Interface edits in an antibody Fv modelled against a thioredoxin-like protein

The site posed a problem of mixed chemistry. Its helices and loops placed aromatic and aliphatic groups, which favor burial, beside carboxylates, amides and backbone groups, which need hydrogen-bond partners once water is displaced. The target was the thioredoxin-like fold domain-containing protein of Caldilinea aerophila, possibly a single domain of it. All structures were computed, and every effect on binding described here came from calculation rather than from experiment.

Target sequence: MKQAAPLQLKVYVTPHCFNCDYAMEIAETVRRRYPHVAVQVIDLSDPQEPRPEIVFATPTYLLNGCVWSLGNPSQQQIEKTFGRVAEHSS

Starting Fv: VH: EVQLQQSGAELVKPGSSVKISCKTSGDTITNYIINWVKQSHGKSLEWIGNILFDTGLTRYNQKFKGKATLTVDKSSSTAYIQLNSLTSEDSAVYYCARVNEIPSFGTPNGFEYWGQGTTLTVSS VL: DIVMTQSPASLSASVGDTVTITCRASEFISNSLTWYQQKQGGSPQLLVYAASNLADAVPSRFSGSGSGTQFSLKINRLQPEDFGTYYCQHYEKGTLAFGGGTKLEIK

Modelled complex:
Amino acid sequence: MKQAAPLQLKVYVTPHCFNCDYAMEIAETVRRRYPHVAVQVIDLSDPQEPRPEIVFATPTYLLNGCVWSLGNPSQQQIEKTFGRVAEHSS
Amino acid sequence: EVQLQQSGAELVKPGSSVKISCKTSGDTITNYIINWVKQSHGKSLEWIGNILFDTGLTRYNQKFKGKATLTVDKSSSTAYIQLNSLTSEDSAVYYCARVNEIPSFGTPNGFEYWGQGTTLTVSS
Amino acid sequence: DIVMTQSPASLSASVGDTVTITCRASEFISNSLTWYQQKQGGSPQLLVYAASNLADAVPSRFSGSGSGTQFSLKINRLQPEDFGTYYCQHYEKGTLAFGGGTKLEIK
């Protein structure tokens, strides 16, 4: 029996960021609709959260360590990326 | 060169409804936030609410819940505000506005892009 | 809700003057304050964000300062195009408030 590698979505946010309020809601939507995706929201104002060098603006969405979206993704991008993992759910 | 183009001035009777449009052009991204702002003559700006364009998620200033309804039409890149049960106190200029969605380093927090405004006059 | 109080409500000045407009928040807002300029008949235009950062193409004679609850916009060597109304704004997690405005008139 093989288990697929988990998809890990990290959403980097800061305080006082217009787009970041909706980034929280998008992250929760992904978590709810695609339970195979491990979703983390990371607040860069937390001094215990190191900022990756590739994260220079917020919100930034990293999928398995790679930039997946600068700013909030469209519903089409979300569905295209996470709706195609059916072979991992068997 | 993001541009926001609003629909034209409206003259309406009390008790009616009106729908004001805001069309975005010149943008390379699709999931932006449209904010709506009211400016009454002789008064400051009031934030009404905003809508996340691609998903339709909304937030409202509590003062405007029940008065305003925000929607989008993705096929035409157009956001709408509908104002119901109009009274003379709804007479104002209404703006749509956006932040810069692709920030340079850091996070700009201000409306960089504004529509030209739509004047609504409610008179008997 | 956070209330933004601007002062003065109006101000008369001459070309070449230096003026200062203030904005006070009812609660601590760190540096989360934005300034706009609105000229007669126009839409508001972004001047300053995050209390002190000039928006693109804004002349260096404009400067923003402050933190916490007290903020100022300073305009040096006023030009004819600087007359109009100035608004401060605060944004925090779905809450957005504007100040009442400061009308800057030619003396």

HC and LC mark the antibody's heavy and light chains, and residues without either label belong to the target. Numbering is sequential along each chain and follows no antibody scheme. Each candidate was made from, and compared with, the current lead, initially the starting Fv.

(1) HC p.Ile33Leu + p.Leu57Val was predicted to bind far worse. HC Ile33 in CDR-H1 had rested against Asn19 and Tyr22, while HC Leu57 in CDR-H2 had touched Tyr22 and Glu25 and hydrogen-bonded to Tyr22 through its backbone. The candidate could not be placed reliably. Both edits kept aliphatic character, suggesting that shape mattered here, but their effects were inseparable.

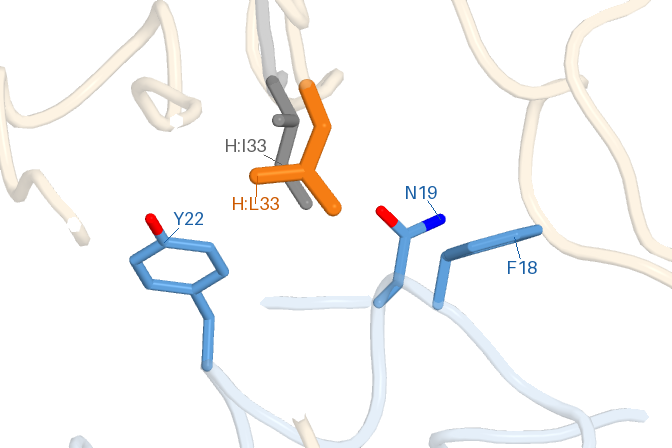
HC p.Ile33Leu beside Phe18, Asn19 and Tyr22, with the old side chain gray, the new one orange and target residues blue. Throughout, dashed lines are the polar contacts of just the one model drawn; only those that persist from model to model count as bonds in the text.

(2) HC p.Leu52Ile was predicted to bind worse. This CDR-H2 residue still met Tyr22, but HC Asn50 lost its hydrogen bonding to that tyrosine and HC Ile33 left Asn19. New contact between LC Lys93 and Pro15 did not compensate. Branching closer to the backbone may have disturbed the fit around Tyr22.

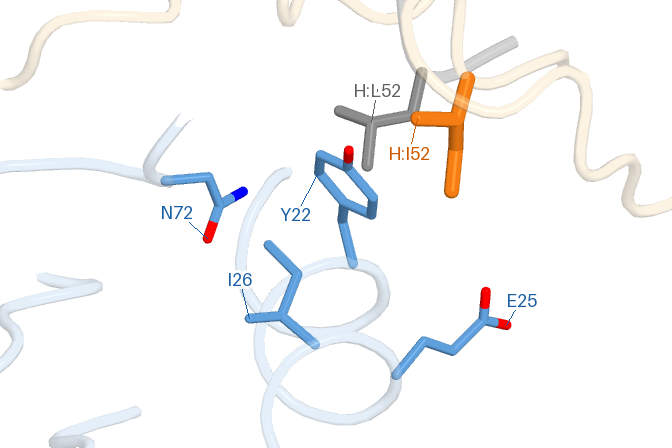
HC p.Leu52Ile with Tyr22, Glu25, Ile26 and Asn72.

(3) HC p.Phe105Tyr left predicted binding about the same. The CDR-H3 phenylalanine had lain against Phe56, which tyrosine only grazed. The original ring contact therefore seemed to contribute little, and the lead was retained.

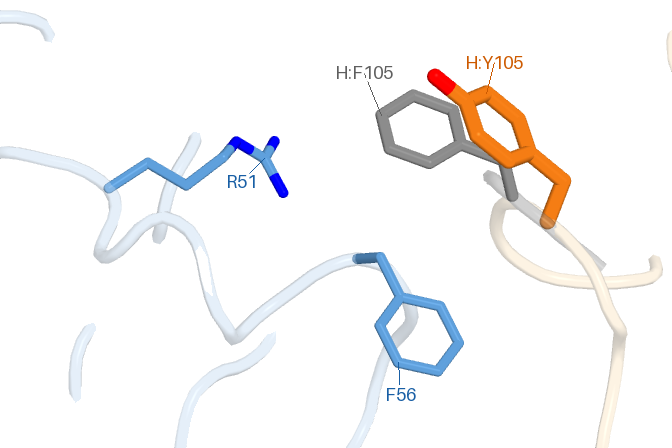
HC p.Phe105Tyr near Arg51 and Phe56.

(4) HC p.Thr107Ser made no appreciable difference to predicted binding. In CDR-H3, threonine had touched Cys17 and hydrogen-bonded to Thr58, whereas serine held no persistent contact. Those interactions appeared dispensable, and the edit was not kept.

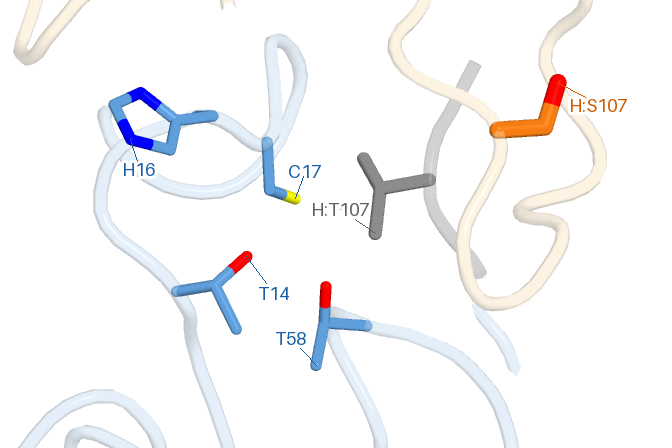
HC p.Thr107Ser with Thr14, His16, Cys17 and Thr58.

(5) With HC p.Gly110Met, the Fv was predicted to bind worse. The CDR-H3 glycine had only brushed Phe18, and methionine yielded no dependable model of the complex. A long side chain may have lacked room, or the loop may have needed glycine's backbone freedom.

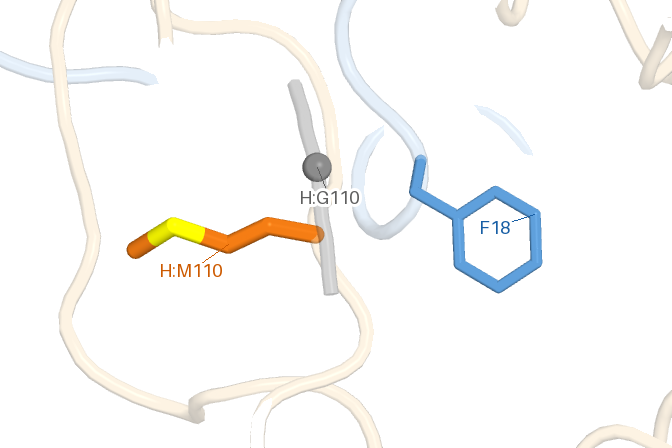
HC p.Gly110Met beside Phe18.

(6) HC p.Leu57Gln + p.Phe111Trp was predicted to bind far worse. The edits put a polar amide where leucine had covered Tyr22 and Glu25, and enlarged the CDR-H3 ring that had lain against Phe18. The binding mode became uncertain. Lost hydrophobic cover and crowding were both plausible causes.

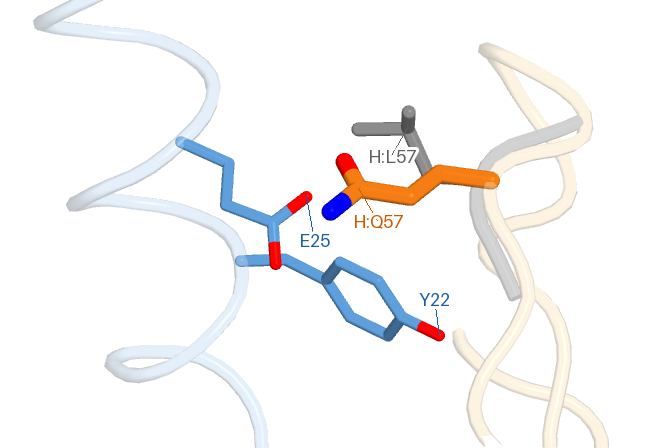
HC p.Leu57Gln with Tyr22 and Glu25, the variant superposed on the earlier design's pose.

(7) HC p.Arg59Asn + p.Phe111Trp was predicted to bind much worse than the current lead. HC Arg59 in CDR-H2 had lain along Asp21 and Tyr22, hydrogen-bonded to Tyr22 through its backbone and formed a salt bridge with Glu25. No credible complex emerged. Asparagine lacked arginine's reach and charge, although the tryptophan near Phe18 could also have contributed.

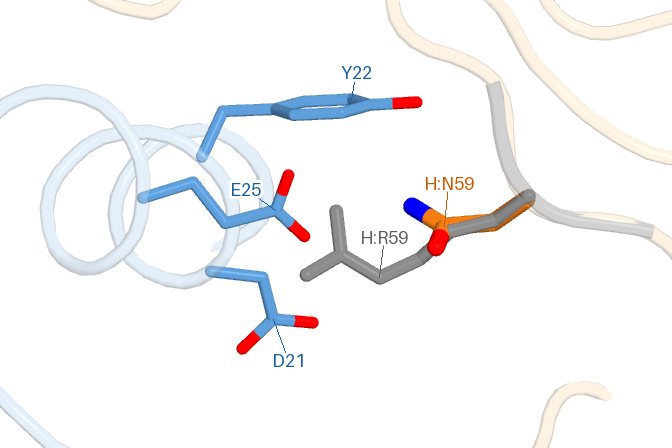
HC p.Arg59Asn with Asp21, Tyr22 and Glu25, the variant superposed on the earlier design's pose.

(8) For HC p.Arg59Tyr + p.Pro103Trp, far worse binding was predicted. Tyrosine offered bulk but no positive charge for Glu25, and tryptophan replaced a compact CDR-H3 proline that had touched Ala57. With no reliable placement, neither edit could be singled out.

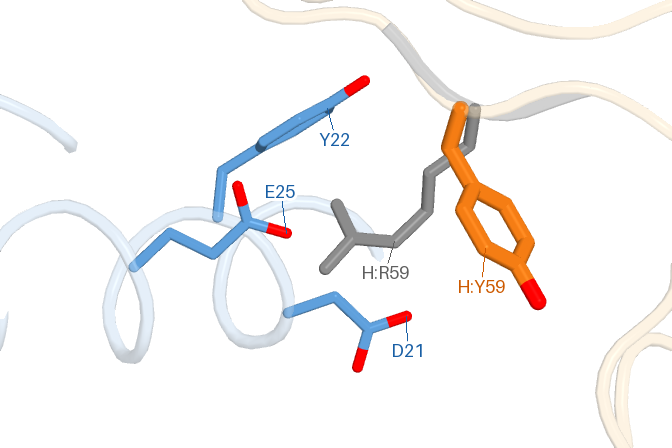
HC p.Arg59Tyr with Asp21, Tyr22 and Glu25, the variant superposed on the earlier design's pose.

(9) HC p.Arg59Asn alone was predicted to bind far worse. The complex again could not be modelled with confidence, so this edit sufficed for a loss like that of candidate 7. Together with the tyrosine variant, it suggested that the acidic patch at Asp21 and Glu25 favored a long, positively charged partner.

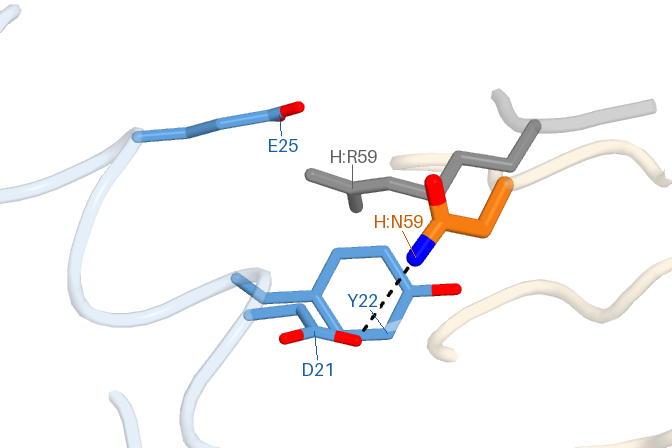
HC p.Arg59Asn near Asp21, Tyr22 and Glu25.

(10) LC p.Gly94Ser was predicted to bind worse. Serine in CDR-L3 preserved glycine's backbone hydrogen bond to Asp21 and added one from its hydroxyl. Elsewhere, HC Phe105 gained contact with Leu44, Ala57 and Thr58, while HC Thr107 lost its bond to Thr58. These changes did not readily explain the decline.

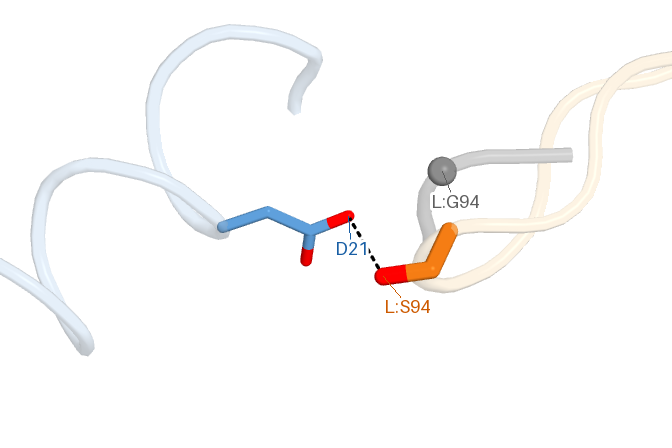
LC p.Gly94Ser beside Asp21.

(11) HC p.Thr55Phe was predicted to bind better. The CDR-H2 threonine had reached only Gln75, whereas phenylalanine also covered Ile26, Ser74 and Ile78. The ring probably helped by burying the isoleucines presented by two target helices. HC Asn35 also met Phe18 and the HC Asp54 backbone bonded to Gln75, although HC Thr107 released Thr58. This candidate became the current lead.

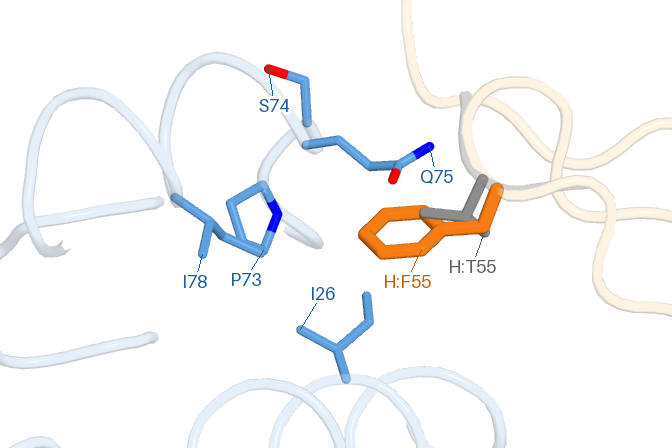
HC p.Thr55Phe with Ile26, Pro73, Ser74, Gln75 and Ile78.

(12) Worse binding was predicted for HC p.Asn35Arg. Asparagine in CDR-H1 had rested against Phe18, but arginine scarcely reached it, and HC Asn50, HC Leu57 and HC Arg59 each lost hydrogen bonding to Tyr22. A large charged group beside this aromatic region may have displaced the neighboring CDR-H2. The edit was dropped.

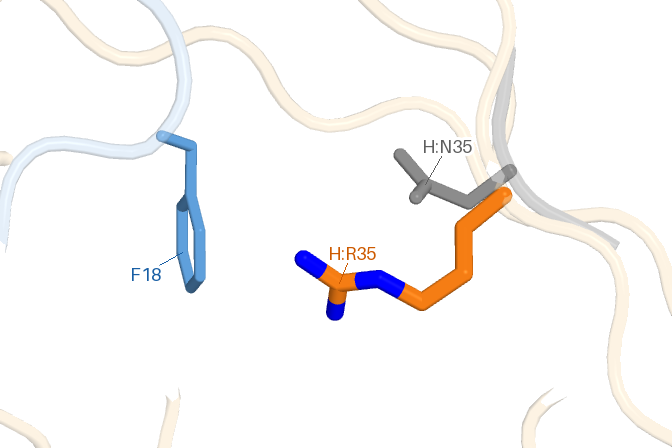
HC p.Asn35Arg near Phe18.

(13) HC p.Asn31Asp + p.Phe105Ile was predicted to bind better. At HC position 31 in CDR-H1, contact and a hydrogen bond to the target backbone shifted from Pro73 to Asn72. Where HC Phe105 had met only Phe56, isoleucine nestled among Leu44, Arg51, Val55, Phe56, Ala57 and Thr58, with a main-chain hydrogen bond to Phe56. HC Pro103 gained a similar bond to Thr58, while HC Glu101 and HC Asn109 lost bonds to Asn19 and His16, respectively. A compact aliphatic group may have let CDR-H3 settle into this largely nonpolar patch, but neither edit was tested alone. Both were carried forward.

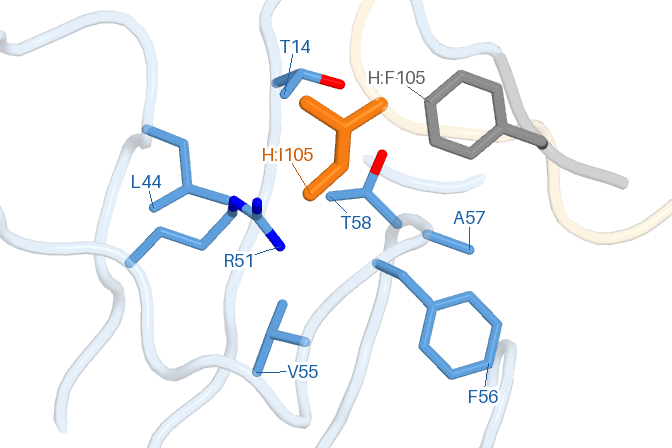
HC p.Phe105Ile among Leu44, Arg51, Val55, Phe56, Ala57 and Thr58, the old binder superposed on the new pose.

(14) HC p.Thr107Ser, now made in the updated lead, was predicted to bind about equally well. Neither threonine nor serine maintained contact with the target, consistent with a minor role for this position. Threonine stayed.

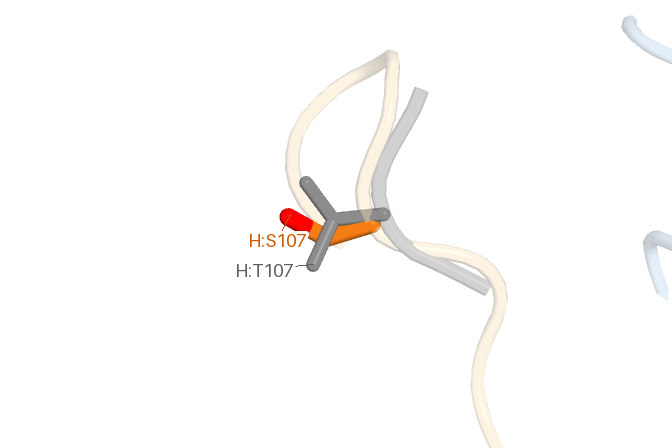
HC p.Thr107Ser, with no target residue close enough to be drawn.

(15) HC p.Ile105Glu + LC p.Tyr91Trp was predicted to bind worse. Glutamate gave up isoleucine's broad contact and only skimmed Phe56, and the main-chain bond from HC Pro103 to Thr58 vanished, although HC Gly106 bonded to Phe56. In CDR-L3, tryptophan kept contact with Cys17 and Phe18 and added His16 and Asp21, but lost tyrosine's hydrogen bond to Asp21. Either a charge facing the nonpolar patch or the missing hydroxyl could have been costly. Neither edit was kept.

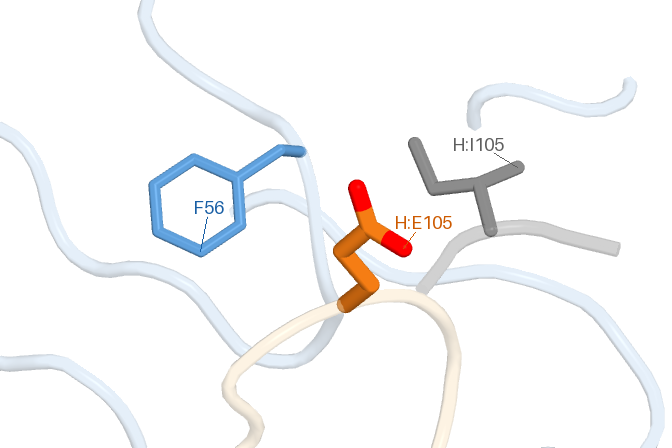
HC p.Ile105Glu near Phe56, the old binder superposed on the new pose.

(16) HC p.Pro103Ile was predicted to bind better and was adopted. Isoleucine preserved the main-chain hydrogen bond to Thr58 and added contact with Cys17, plausibly burying more nonpolar surface beneath CDR-H3. Smaller adjustments accompanied it: HC Thr30 reached Gly71, HC Leu52 reached Ile26 and HC Asp31 formed a main-chain bond with Asn72, while HC Phe55 left Ser74, HC Ile102 left Gly71 and HC Ile105 left Thr58.

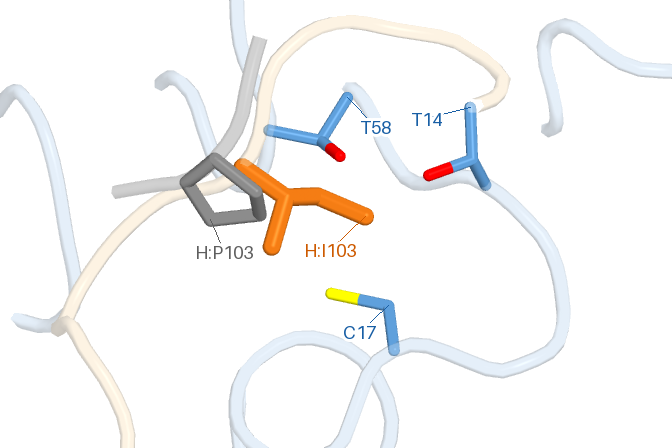
HC p.Pro103Ile with Thr14, Cys17 and Thr58.

The best design overall was candidate 16, carrying HC p.Asn31Asp + p.Thr55Phe + p.Pro103Ile + p.Phe105Ile with an unchanged LC. It was predicted to bind far better than the starting Fv, through a confidently modelled interface.

Final Fv: VH: EVQLQQSGAELVKPGSSVKISCKTSGDTITDYIINWVKQSHGKSLEWIGNILFDFGLTRYNQKFKGKATLTVDKSSSTAYIQLNSLTSEDSAVYYCARVNEIISIGTPNGFEYWGQGTTLTVSS VL: DIVMTQSPASLSASVGDTVTITCRASEFISNSLTWYQQKQGGSPQLLVYAASNLADAVPSRFSGSGSGTQFSLKINRLQPEDFGTYYCQHYEKGTLAFGGGTKLEIK

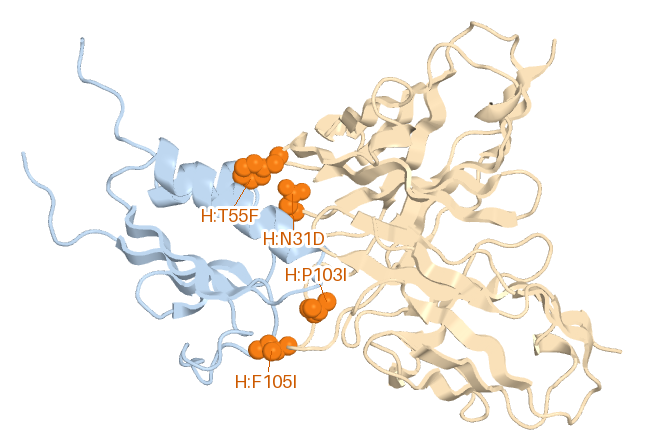
The whole final complex, with the target pale blue, the binder pale orange and side chains that differ from the start as orange spheres.

For this target, the predictions favored preserving the core around Phe18 and Tyr22. Phe18 was enclosed by nonpolar and aromatic groups from HC Ile33, HC Val99, HC Phe111, LC Tyr91 and LC Leu96. Tyr22 was covered by HC Ile33, HC Leu52 and HC Leu57 and hydrogen-bonded by HC Asn50. The adjacent acids suited the long cation of HC Arg59 at Glu25 and the hydroxyl of LC Tyr91 at Asp21.

Beyond that core, the predictions favored an aromatic ring at HC 55 over Ile26 and Ile78, and a branched aliphatic group at HC 103 against Cys17. Isoleucine at HC 105, facing Leu44, Val55 and Phe56, was favored in combination with HC Asp31, while HC 107 accepted threonine or serine. The models argued against removing HC Arg59, changing the branching at HC 52, and enlarging HC Asn35, HC Gly110 or LC Gly94. Paired edits gave weaker grounds for avoiding substitutions at HC 33 and HC 57, glutamate at HC 105, and tryptophan at HC 103, HC 111 or LC 91.